This site on a bacterial DUF2267 domain-containing protein posed a problem of mixed chemistry. A loop crowded with aspartates and glutamates lay beside helices in which small nonpolar side chains alternated with glutamines and charged residues. An antibody Fv had to satisfy those polar groups while also covering the hydrophobic surface between them.

Target sequence: MPFPSEYQRATDHFCAFLTEVRDRCGYGSSHQAYTTVQGVFQVFRCRLSLADAIRFAGALPVGMRALFIADWDPDEERLPFIDHAQMNCEVSQLRSEHNFSTRTAIEEVATCLWLHVDREKLEAVLAKLPTAAADFWSPV

Starting Fv: VH: EVQLLESGGGLVQPGGSLRLSCAASGFKFKRYRMGWVRQAPGKGLEWVSSINSDGFDTYYADSVKGRFTISRDNSKNTLYLQMNSLRAEDTAVYYCAKSLTRIVAWAFAYWGQGTLVTVSS VL: DIQMTQSPSSLSASVGDRVTITCRASQYVMFASNWYQQKPGKAPKLLIYSATTLRSGVPSRFSGSGSGTDFTLTISSLQPEDFATYYCQQSSIKPLTFGQGTKVEIK

The two are predicted to dock like this:
Amino acid sequence: MPFPSEYQRATDHFCAFLTEVRDRCGYGSSHQAYTTVQGVFQVFRCRLSLADAIRFAGALPVGMRALFIADWDPDEERLPFIDHAQMNCEVSQLRSEHNFSTRTAIEEVATCLWLHVDREKLEAVLAKLPTAAADFWSPV
Amino acid sequence: EVQLLESGGGLVQPGGSLRLSCAASGFKFKRYRMGWVRQAPGKGLEWVSSINSDGFDTYYADSVKGRFTISRDNSKNTLYLQMNSLRAEDTAVYYCAKSLTRIVAWAFAYWGQGTLVTVSS
Amino acid sequence: DIQMTQSPSSLSASVGDRVTITCRASQYVMFASNWYQQKPGKAPKLLIYSATTLRSGVPSRFSGSGSGTDFTLTISSLQPEDFATYYCQQSSIKPLTFGQGTKVEIK
Repeated sequence: MPFPSEYQRATDHFCAFLTEVRDRCGYGSSHQAYTTVQGVFQVFRCRLSLADAIRFAGALPVGMRALFIADWDPDEERLPFIDHAQMNCEVSQLRSEHNFSTRTAIEEVATCLWLHVDREKLEAVLAKLPTAAADFWSPV
Repeated sequence: EVQLLESGGGLVQPGGSLRLSCAASGFKFKRYRMGWVRQAPGKGLEWVSSINSDGFDTYYADSVKGRFTISRDNSKNTLYLQMNSLRAEDTAVYYCAKSLTRIVAWAFAYWGQGTLVTVSS
Repeated sequence: DIQMTQSPSSLSASVGDRVTITCRASQYVMFASNWYQQKPGKAPKLLIYSATTLRSGVPSRFSGSGSGTDFTLTISSLQPEDFATYYCQQSSIKPLTFGQGTKVEIK
């Protein structure tokens, strides 16, 4: 076994995840799906303590984990969890030029995430996080 | 602790130029959108200009477009406003402002003390 | 351009009163409306962002409500230190725009 299988298949798994997000959201490209997932992750992680964000990242597959922790300022002011409609507005406004994400991007990405993670592992991590963090990832 | 210190204000004749500077500290300047907001004496707040974190996207109020240029030097943690072709109606206190977070990028959470620009004969 | 129209332009109230300030956007701005407090000779202070979210360290007597075009700032029990001018600001579309301000005077 020259390399762990998780890392050998990471790109294919990540691309399959993005393809599902693209198709559910009706995007024209996987790049739009990528930036939407990035926005959802950024909106979520700024509401967690650093420790809780690391715990959540540990439940993600390799490709998603890398995206989740990328371009992160852990010293940034922490925001409260608010209504999904308001947080979806934040996701859409992260793109300064365009509103590419749907009004339900968080819910749609959540639905896709649950199909592509170890469900028992993610459930165990969310049980240790604030209730609002678990509610964020409620599908549909 | 976030600090924003404006400088470069003063008295200038109509048609003249000034360059405002804003020295930033206490945060990772290069990661945040910045802006200028002005307030004429006895008047309300008016957004003047904003710039994205890398400096490529700039935005201007119609009243200053073509005359003012916002810029930033991320190596010096400094925001600039070059003001050309100044008019009497540009007389105001100019505030340097920082967004709340990278997510809530258009709510101005941190403000400098302001620097007064007076355009008068 | 989106105009933000505040009402009233000024008001006088007693300590302990409930104060309500409204702001109307000329176009739909979702939740992208913010509220600032400014005292004489001082820089503005962000109170509320995204229409309803109270900034950390702002007293709980301040609250915001609304979405779309109609927004409200409420001070549930006015205190002497709340004498100030209040501004709404839309952050949905450039140019960013402020309301004309509401001056709150304590009797």

All structures and binding outcomes here were computational predictions, and none was measured. Numbering is sequential along each chain; antibody residues are marked VH or VL, and unmarked residues belong to the target.

At the start, CDR-H1 and CDR-H3 faced the acidic loop from D71 to E76, VH I103 lay against the helices, and CDR-L1 and CDR-L2 gathered around Q86. Each trial was built on, and compared with, the best design so far, called the parent.

## Trial 1: VL F31Y

VL F31, in CDR-L1, rested on the helical residues A85 and Q86. With tyrosine there, the design scored about level with the parent and was not kept. The ring held the same contacts, and its hydroxyl apparently added nothing.

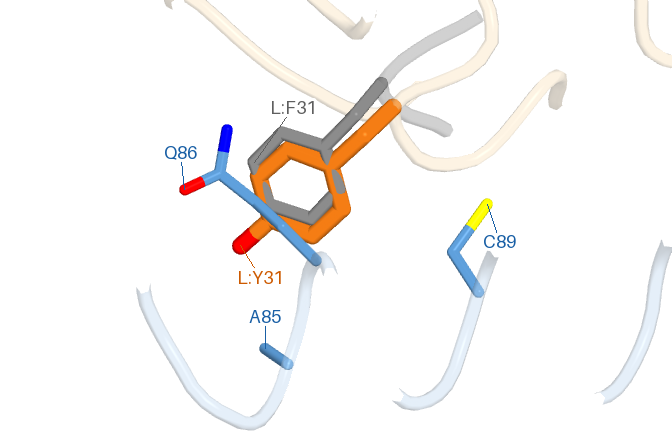
VL F31Y beside A85, Q86 and C89, with the old side chain gray, the new one orange and the target's residues blue. These views use one predicted model apiece and draw its polar contacts as dashes; only those that persist from model to model count as bonds in the text.

## Trial 2: VL T53Y

VL T53, in CDR-L2, lay against P80. Substitution with tyrosine was computed to be neutral, so threonine stayed. The ring reached I82 and Q86 and hydrogen-bonded to the latter, but left P80, perhaps making an even trade.

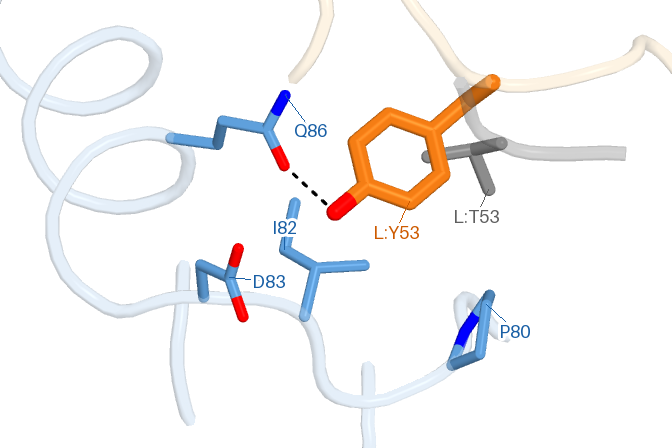
VL T53Y with P80, I82, D83 and Q86.

## Trial 3: VH R102Q

VH R102, in CDR-H3, formed a salt bridge with D71, bonded to its backbone and contacted E76, while lying close to the positively charged R45. Glutamine was predicted to stabilize the complex, and this design became the parent. It hydrogen-bonded to the backbone of both D71 and D73 and kept the main-chain bond to E76. Relieving the repulsion from R45 with a neutral hydrogen-bond donor probably outweighed the lost salt bridge.

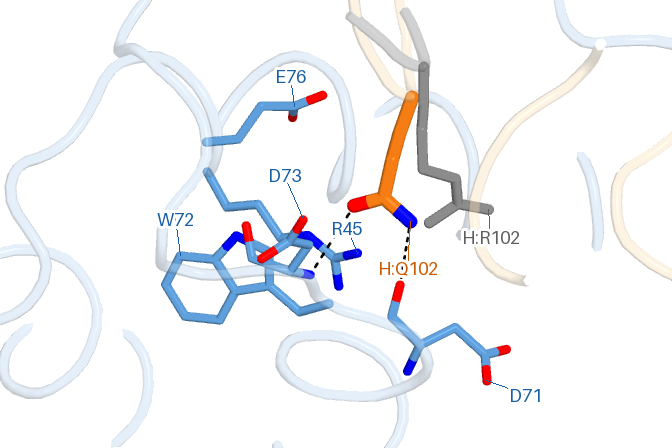
VH R102Q among R45, D71, W72, D73 and E76.

## Trial 4: VH Y59H/VL Y49I

VH Y59, in CDR-H2, had no persistent target contact, and the framework residue VL Y49 only grazed L79 and P80. The pair scored on a par with the parent and was dropped. Histidine met E97, isoleucine met L79, and VL R55 gained a salt bridge with E77. Losses at E76 by VH Y32 and VH T101 may have offset these gains.

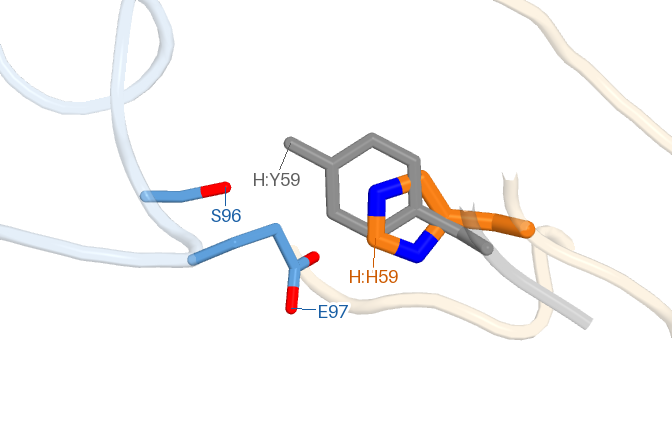
VH Y59H near S96 and E97.

## Trial 5: VL T53V

In the current parent, VL T53 only brushed P80, I82 and Q86. Valine scored above it and was carried forward. The new side chain settled on I82, and VL A32 gained contact with Q93. Exchanging a hydroxyl for a methyl preserved the branched shape and probably suited this nonpolar spot better than the bulky tyrosine had.

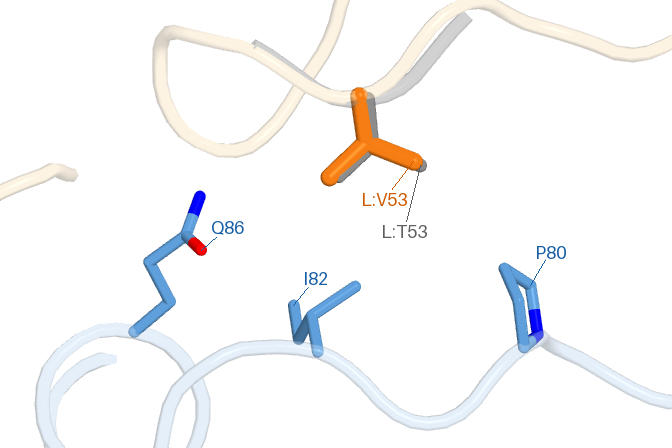
VL T53V with P80, I82 and Q86.

## Trial 6: VL F31G

VL F31 now covered A85, Q86 and C89. Reducing it to glycine was computed to be unfavorable, and phenylalanine was retained. Only a faint touch on Q86 remained, and some VH bonds to D71 and D73 also disappeared. Uncovering the helix face was the likely cost.

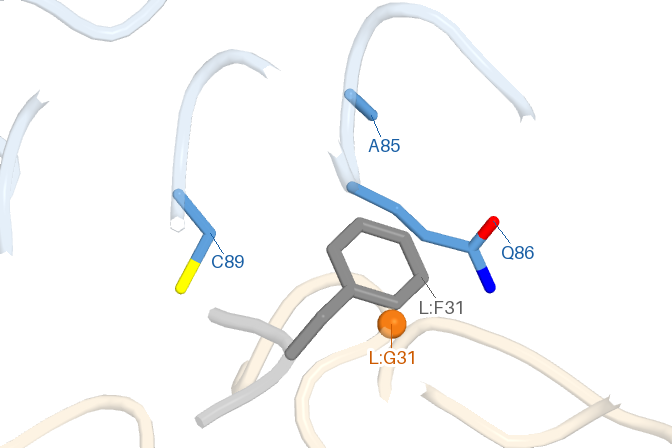
VL F31G opposite A85, Q86 and C89.

## Trial 7: VH Q102V

VH Q102 hydrogen-bonded to the D73 backbone and both bonded to and leaned on E76. The valine variant scored below the parent and was discarded. It still touched E76 but made neither hydrogen bond. Together with the arginine result, this suggested a preference for a polar but uncharged side chain.

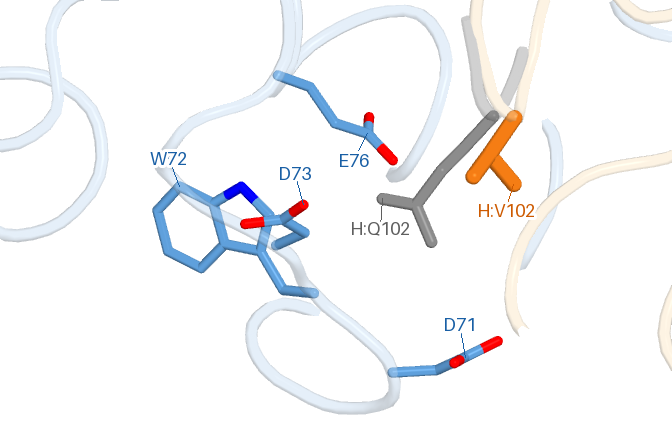
VH Q102V beside D71, W72, D73 and E76.

## Trial 8: VH Y59W/T101D

In this parent VH Y59 touched E97, while VH T101, in CDR-H3, sat against E76 and L79. The two substitutions were predicted to destabilize the complex strongly and were rejected. Tryptophan found no lasting contact, and aspartate kept only L79. A carboxylate beside the acidic loop was a plausible liability, but neither substitution was tested alone.

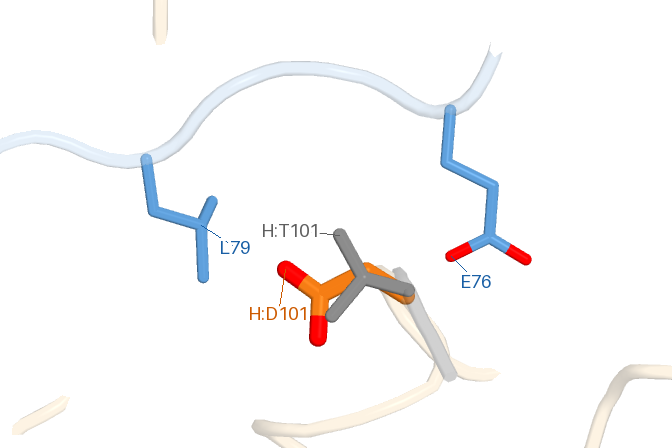
VH T101D next to E76 and L79.

## Trial 9: VH I103Y

VH I103, in CDR-H3, nestled among Q42, V43, C46 and L94. Tyrosine was computed to be unfavorable, leaving the parent in place. It reached E76 and hydrogen-bonded to R45, but lost V43, and CDR-H1 gave up salt bridges to D71 and D75. The larger ring may have fitted this largely nonpolar patch poorly enough to shift the neighboring loops.

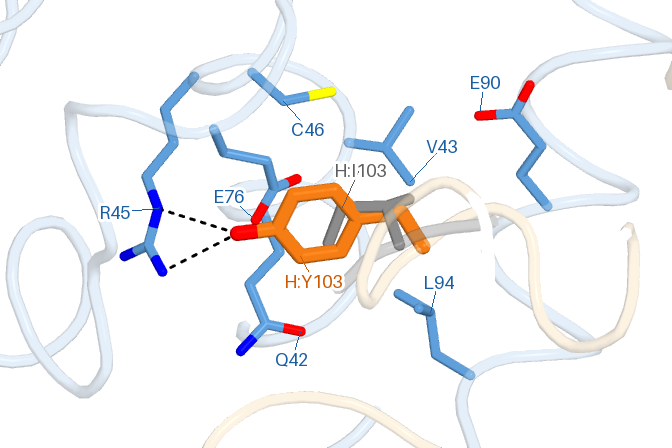
VH I103Y among Q42, V43, R45, C46, E76, E90 and L94.

## Trial 10: VL F31N

Asparagine was tried in place of VL F31, whose ring spanned A85, Q86 and C89. It scored far below the parent and was not adopted. Only the Q86 contact survived, and VL Y28 no longer lay against R103. With tyrosine tolerated and glycine penalized, the position appeared to need a broad ring; a small amide may have added the cost of shielding a polar group from water.

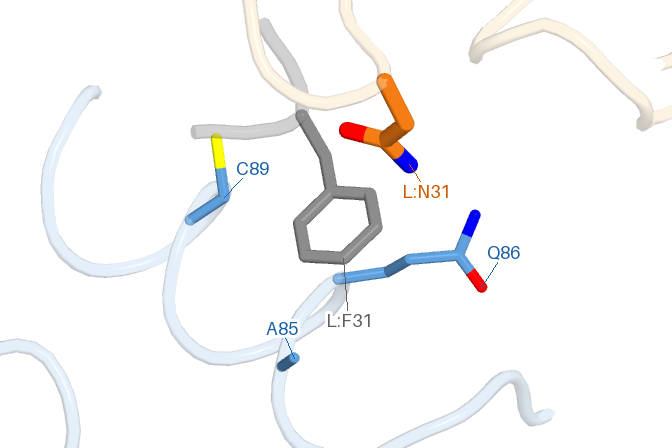
VL F31N facing A85, Q86 and C89.

## Trial 11: VH N52F

VH N52, in CDR-H2, made no consistent contact with the target. Phenylalanine was predicted to leave stability essentially unchanged and was passed over. It too failed to engage the target, which probably explained the indifference.

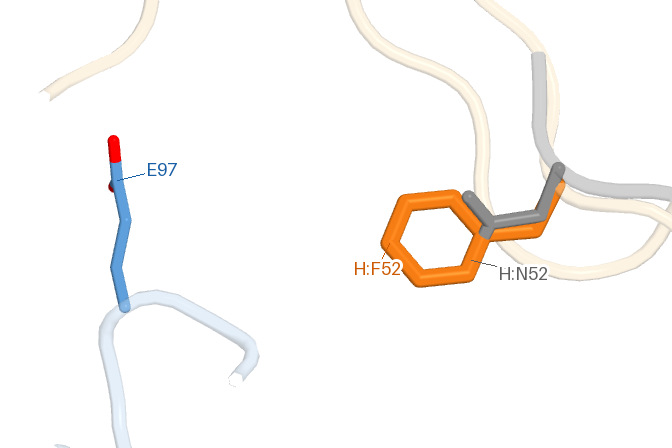
VH N52F, shown with E97.

## Trial 12: VH D57N

VH D57, also in CDR-H2, likewise had no steady target partner. Its amide counterpart scored below the parent and was set aside. Asparagine made no lasting contact either, and although VL A32 lost Q93, the contacts offered no clear explanation.

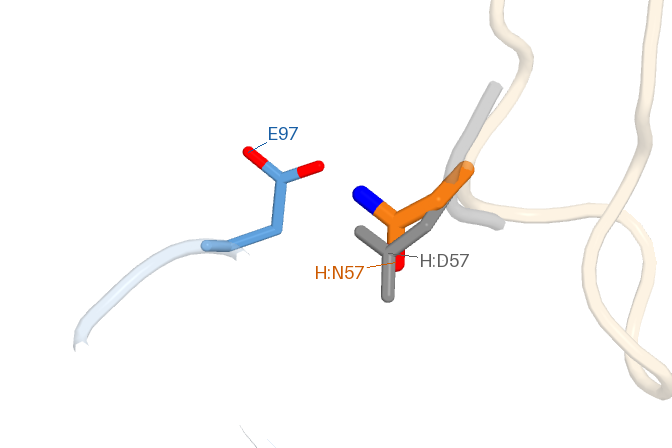
VH D57N, shown with E97.

## Trial 13: VL S50K

VL S50, in CDR-L2, made a main-chain hydrogen bond to Q86. Lysine was computed to be strongly unfavorable, so serine remained. The lysine lay against E90 without forming a salt bridge, the Q86 bond was lost, and VH K28 let go of D73 and D75. The long side chain probably disturbed the seating of the whole Fv, despite the acid nearby.

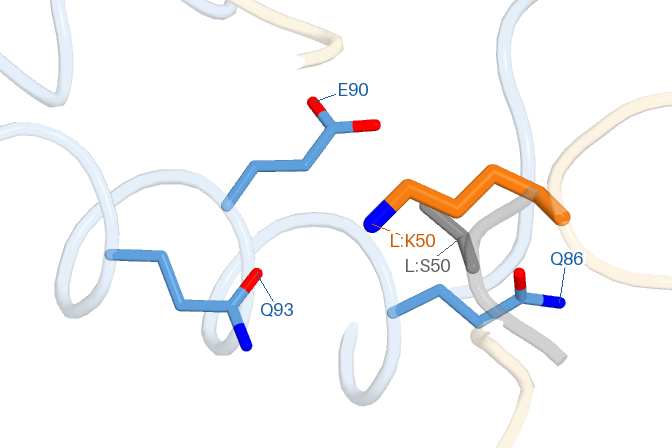
VL S50K with Q86, E90 and Q93.

## Trial 14: VH V104W

VH V104, in CDR-H3, only skimmed L79 and E90. Tryptophan was predicted to destabilize the complex and was not kept. It pressed on E90, but VH W106 and VL S91 both lost their hydrogen bonds to Q93. The indole may have been too bulky to leave those neighbors in place.

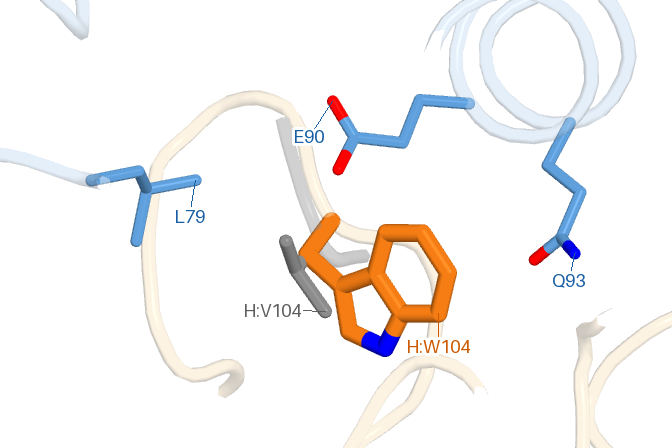
VH V104W near L79, E90 and Q93.

## Trial 15: VL Y49I

VL Y49, still in marginal contact with L79 and P80, was now changed to isoleucine on its own. The design scored about even with the parent, which was retained. Isoleucine merely grazed L79. As in trial 4, VL R55 paired with E77 while VH T101 lost E76, changes that may have cancelled.

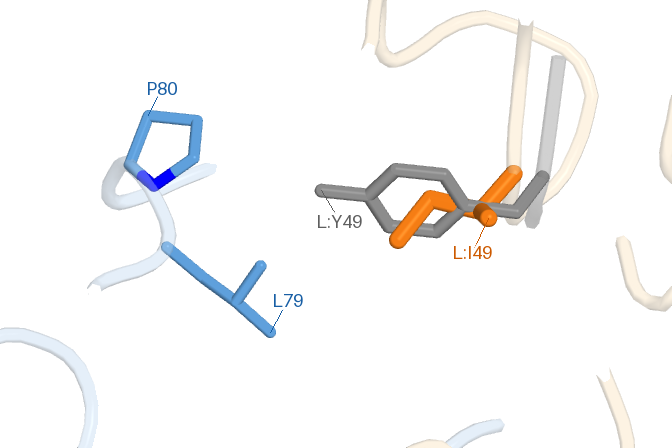
VL Y49I beside L79 and P80.

## Trial 16: VH Y32H/VL M30D

VH Y32, in CDR-H1, hydrogen-bonded to D73 and E76, and VL M30, in CDR-L1, lay on C89. The double substitution scored far above the parent and replaced it. Histidine kept the D73 bond and rested against E76, aspartate still touched C89, and VH R31 gained contact with D73. An imidazole could suit such acidic surroundings, but these modest changes did not account for so large a gain, and neither substitution could be credited alone.

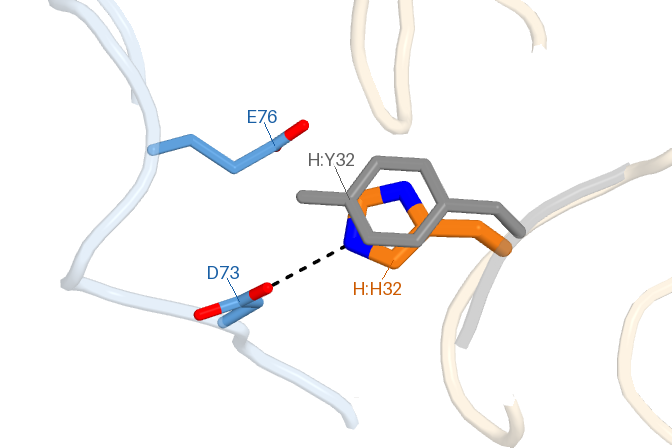
VH Y32H with D73 and E76.

## Trial 17: VH R31L/V104L

VH R31, in CDR-H1, formed a salt bridge with D71 and touched D73, while VH V104 hardly reached L79 and E90. Together the leucines were computed to be neutral and were not carried forward. VH L31 kept only D73, and VH L104 made firmer contact with L79 and E90, while VH W106 lost Q93. Better packing may have balanced the lost polar bonds.

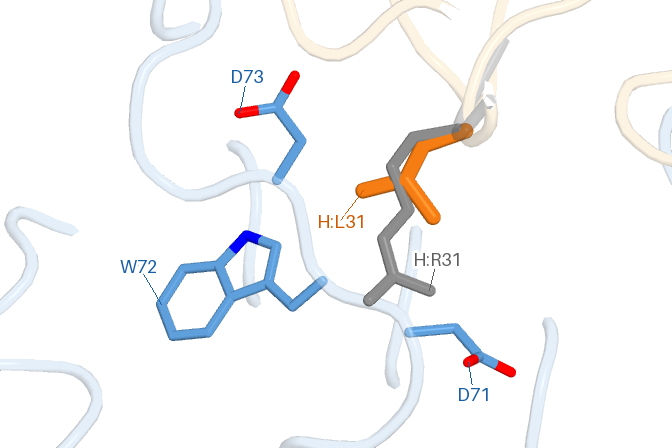
VH R31L near D71, W72 and D73.

## What the predictions favored

The best design came from trial 16 and carried VH Y32H/R102Q and VL M30D/T53V. It scored far above the starting Fv, with a confidently predicted interface.

Final Fv: VH: EVQLLESGGGLVQPGGSLRLSCAASGFKFKRHRMGWVRQAPGKGLEWVSSINSDGFDTYYADSVKGRFTISRDNSKNTLYLQMNSLRAEDTAVYYCAKSLTQIVAWAFAYWGQGTLVTVSS VL: DIQMTQSPSSLSASVGDRVTITCRASQYVDFASNWYQQKPGKAPKLLIYSATVLRSGVPSRFSGSGSGTDFTLTISSLQPEDFATYYCQQSSIKPLTFGQGTKVEIK

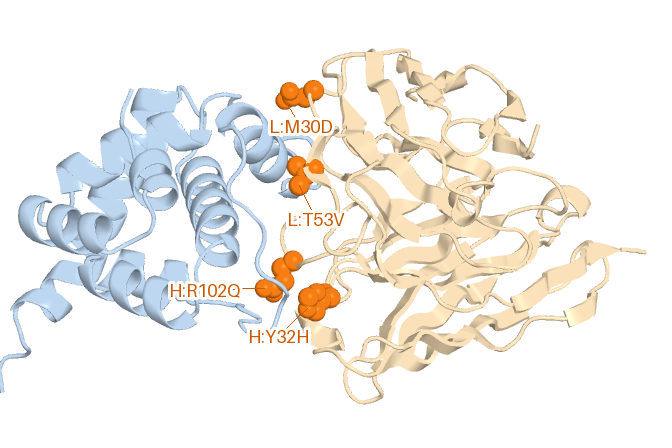
The whole final complex, with the target pale blue, the Fv pale orange and side chains that differ from the start as orange spheres.

Along the acidic loop, the predictions favored hydrogen-bond donors, with positive charge kept away from R45. VH K28 and VH R31 supplied salt bridges, though the latter could be lost without net penalty alongside VH V104L. At VH 102, neutral glutamine bonding to the target backbone was preferred to arginine or valine. Histidine at VH 32 and aspartate at VL 30 were favored as a pair.

On the nonpolar surfaces, the predictions favored matched shapes: isoleucine at VH 103 against V43, C46 and L94, an aromatic ring at VL 31 over A85, Q86 and C89, and compact valine at VL 53 on I82. Hydrogen bonds from VL S50 and VL T52 to Q86, and from VH W106 and VL S91 to Q93, completed the modelled core of the interface.

The predictions argued against large rings at VH 103 or VH 104, lysine at VL 50, glycine or asparagine at VL 31, the combination VH Y59W/T101D and, for unclear reasons, VH D57N. A new contact was often not enough, and the favored designs largely preserved the surrounding hydrogen bonds.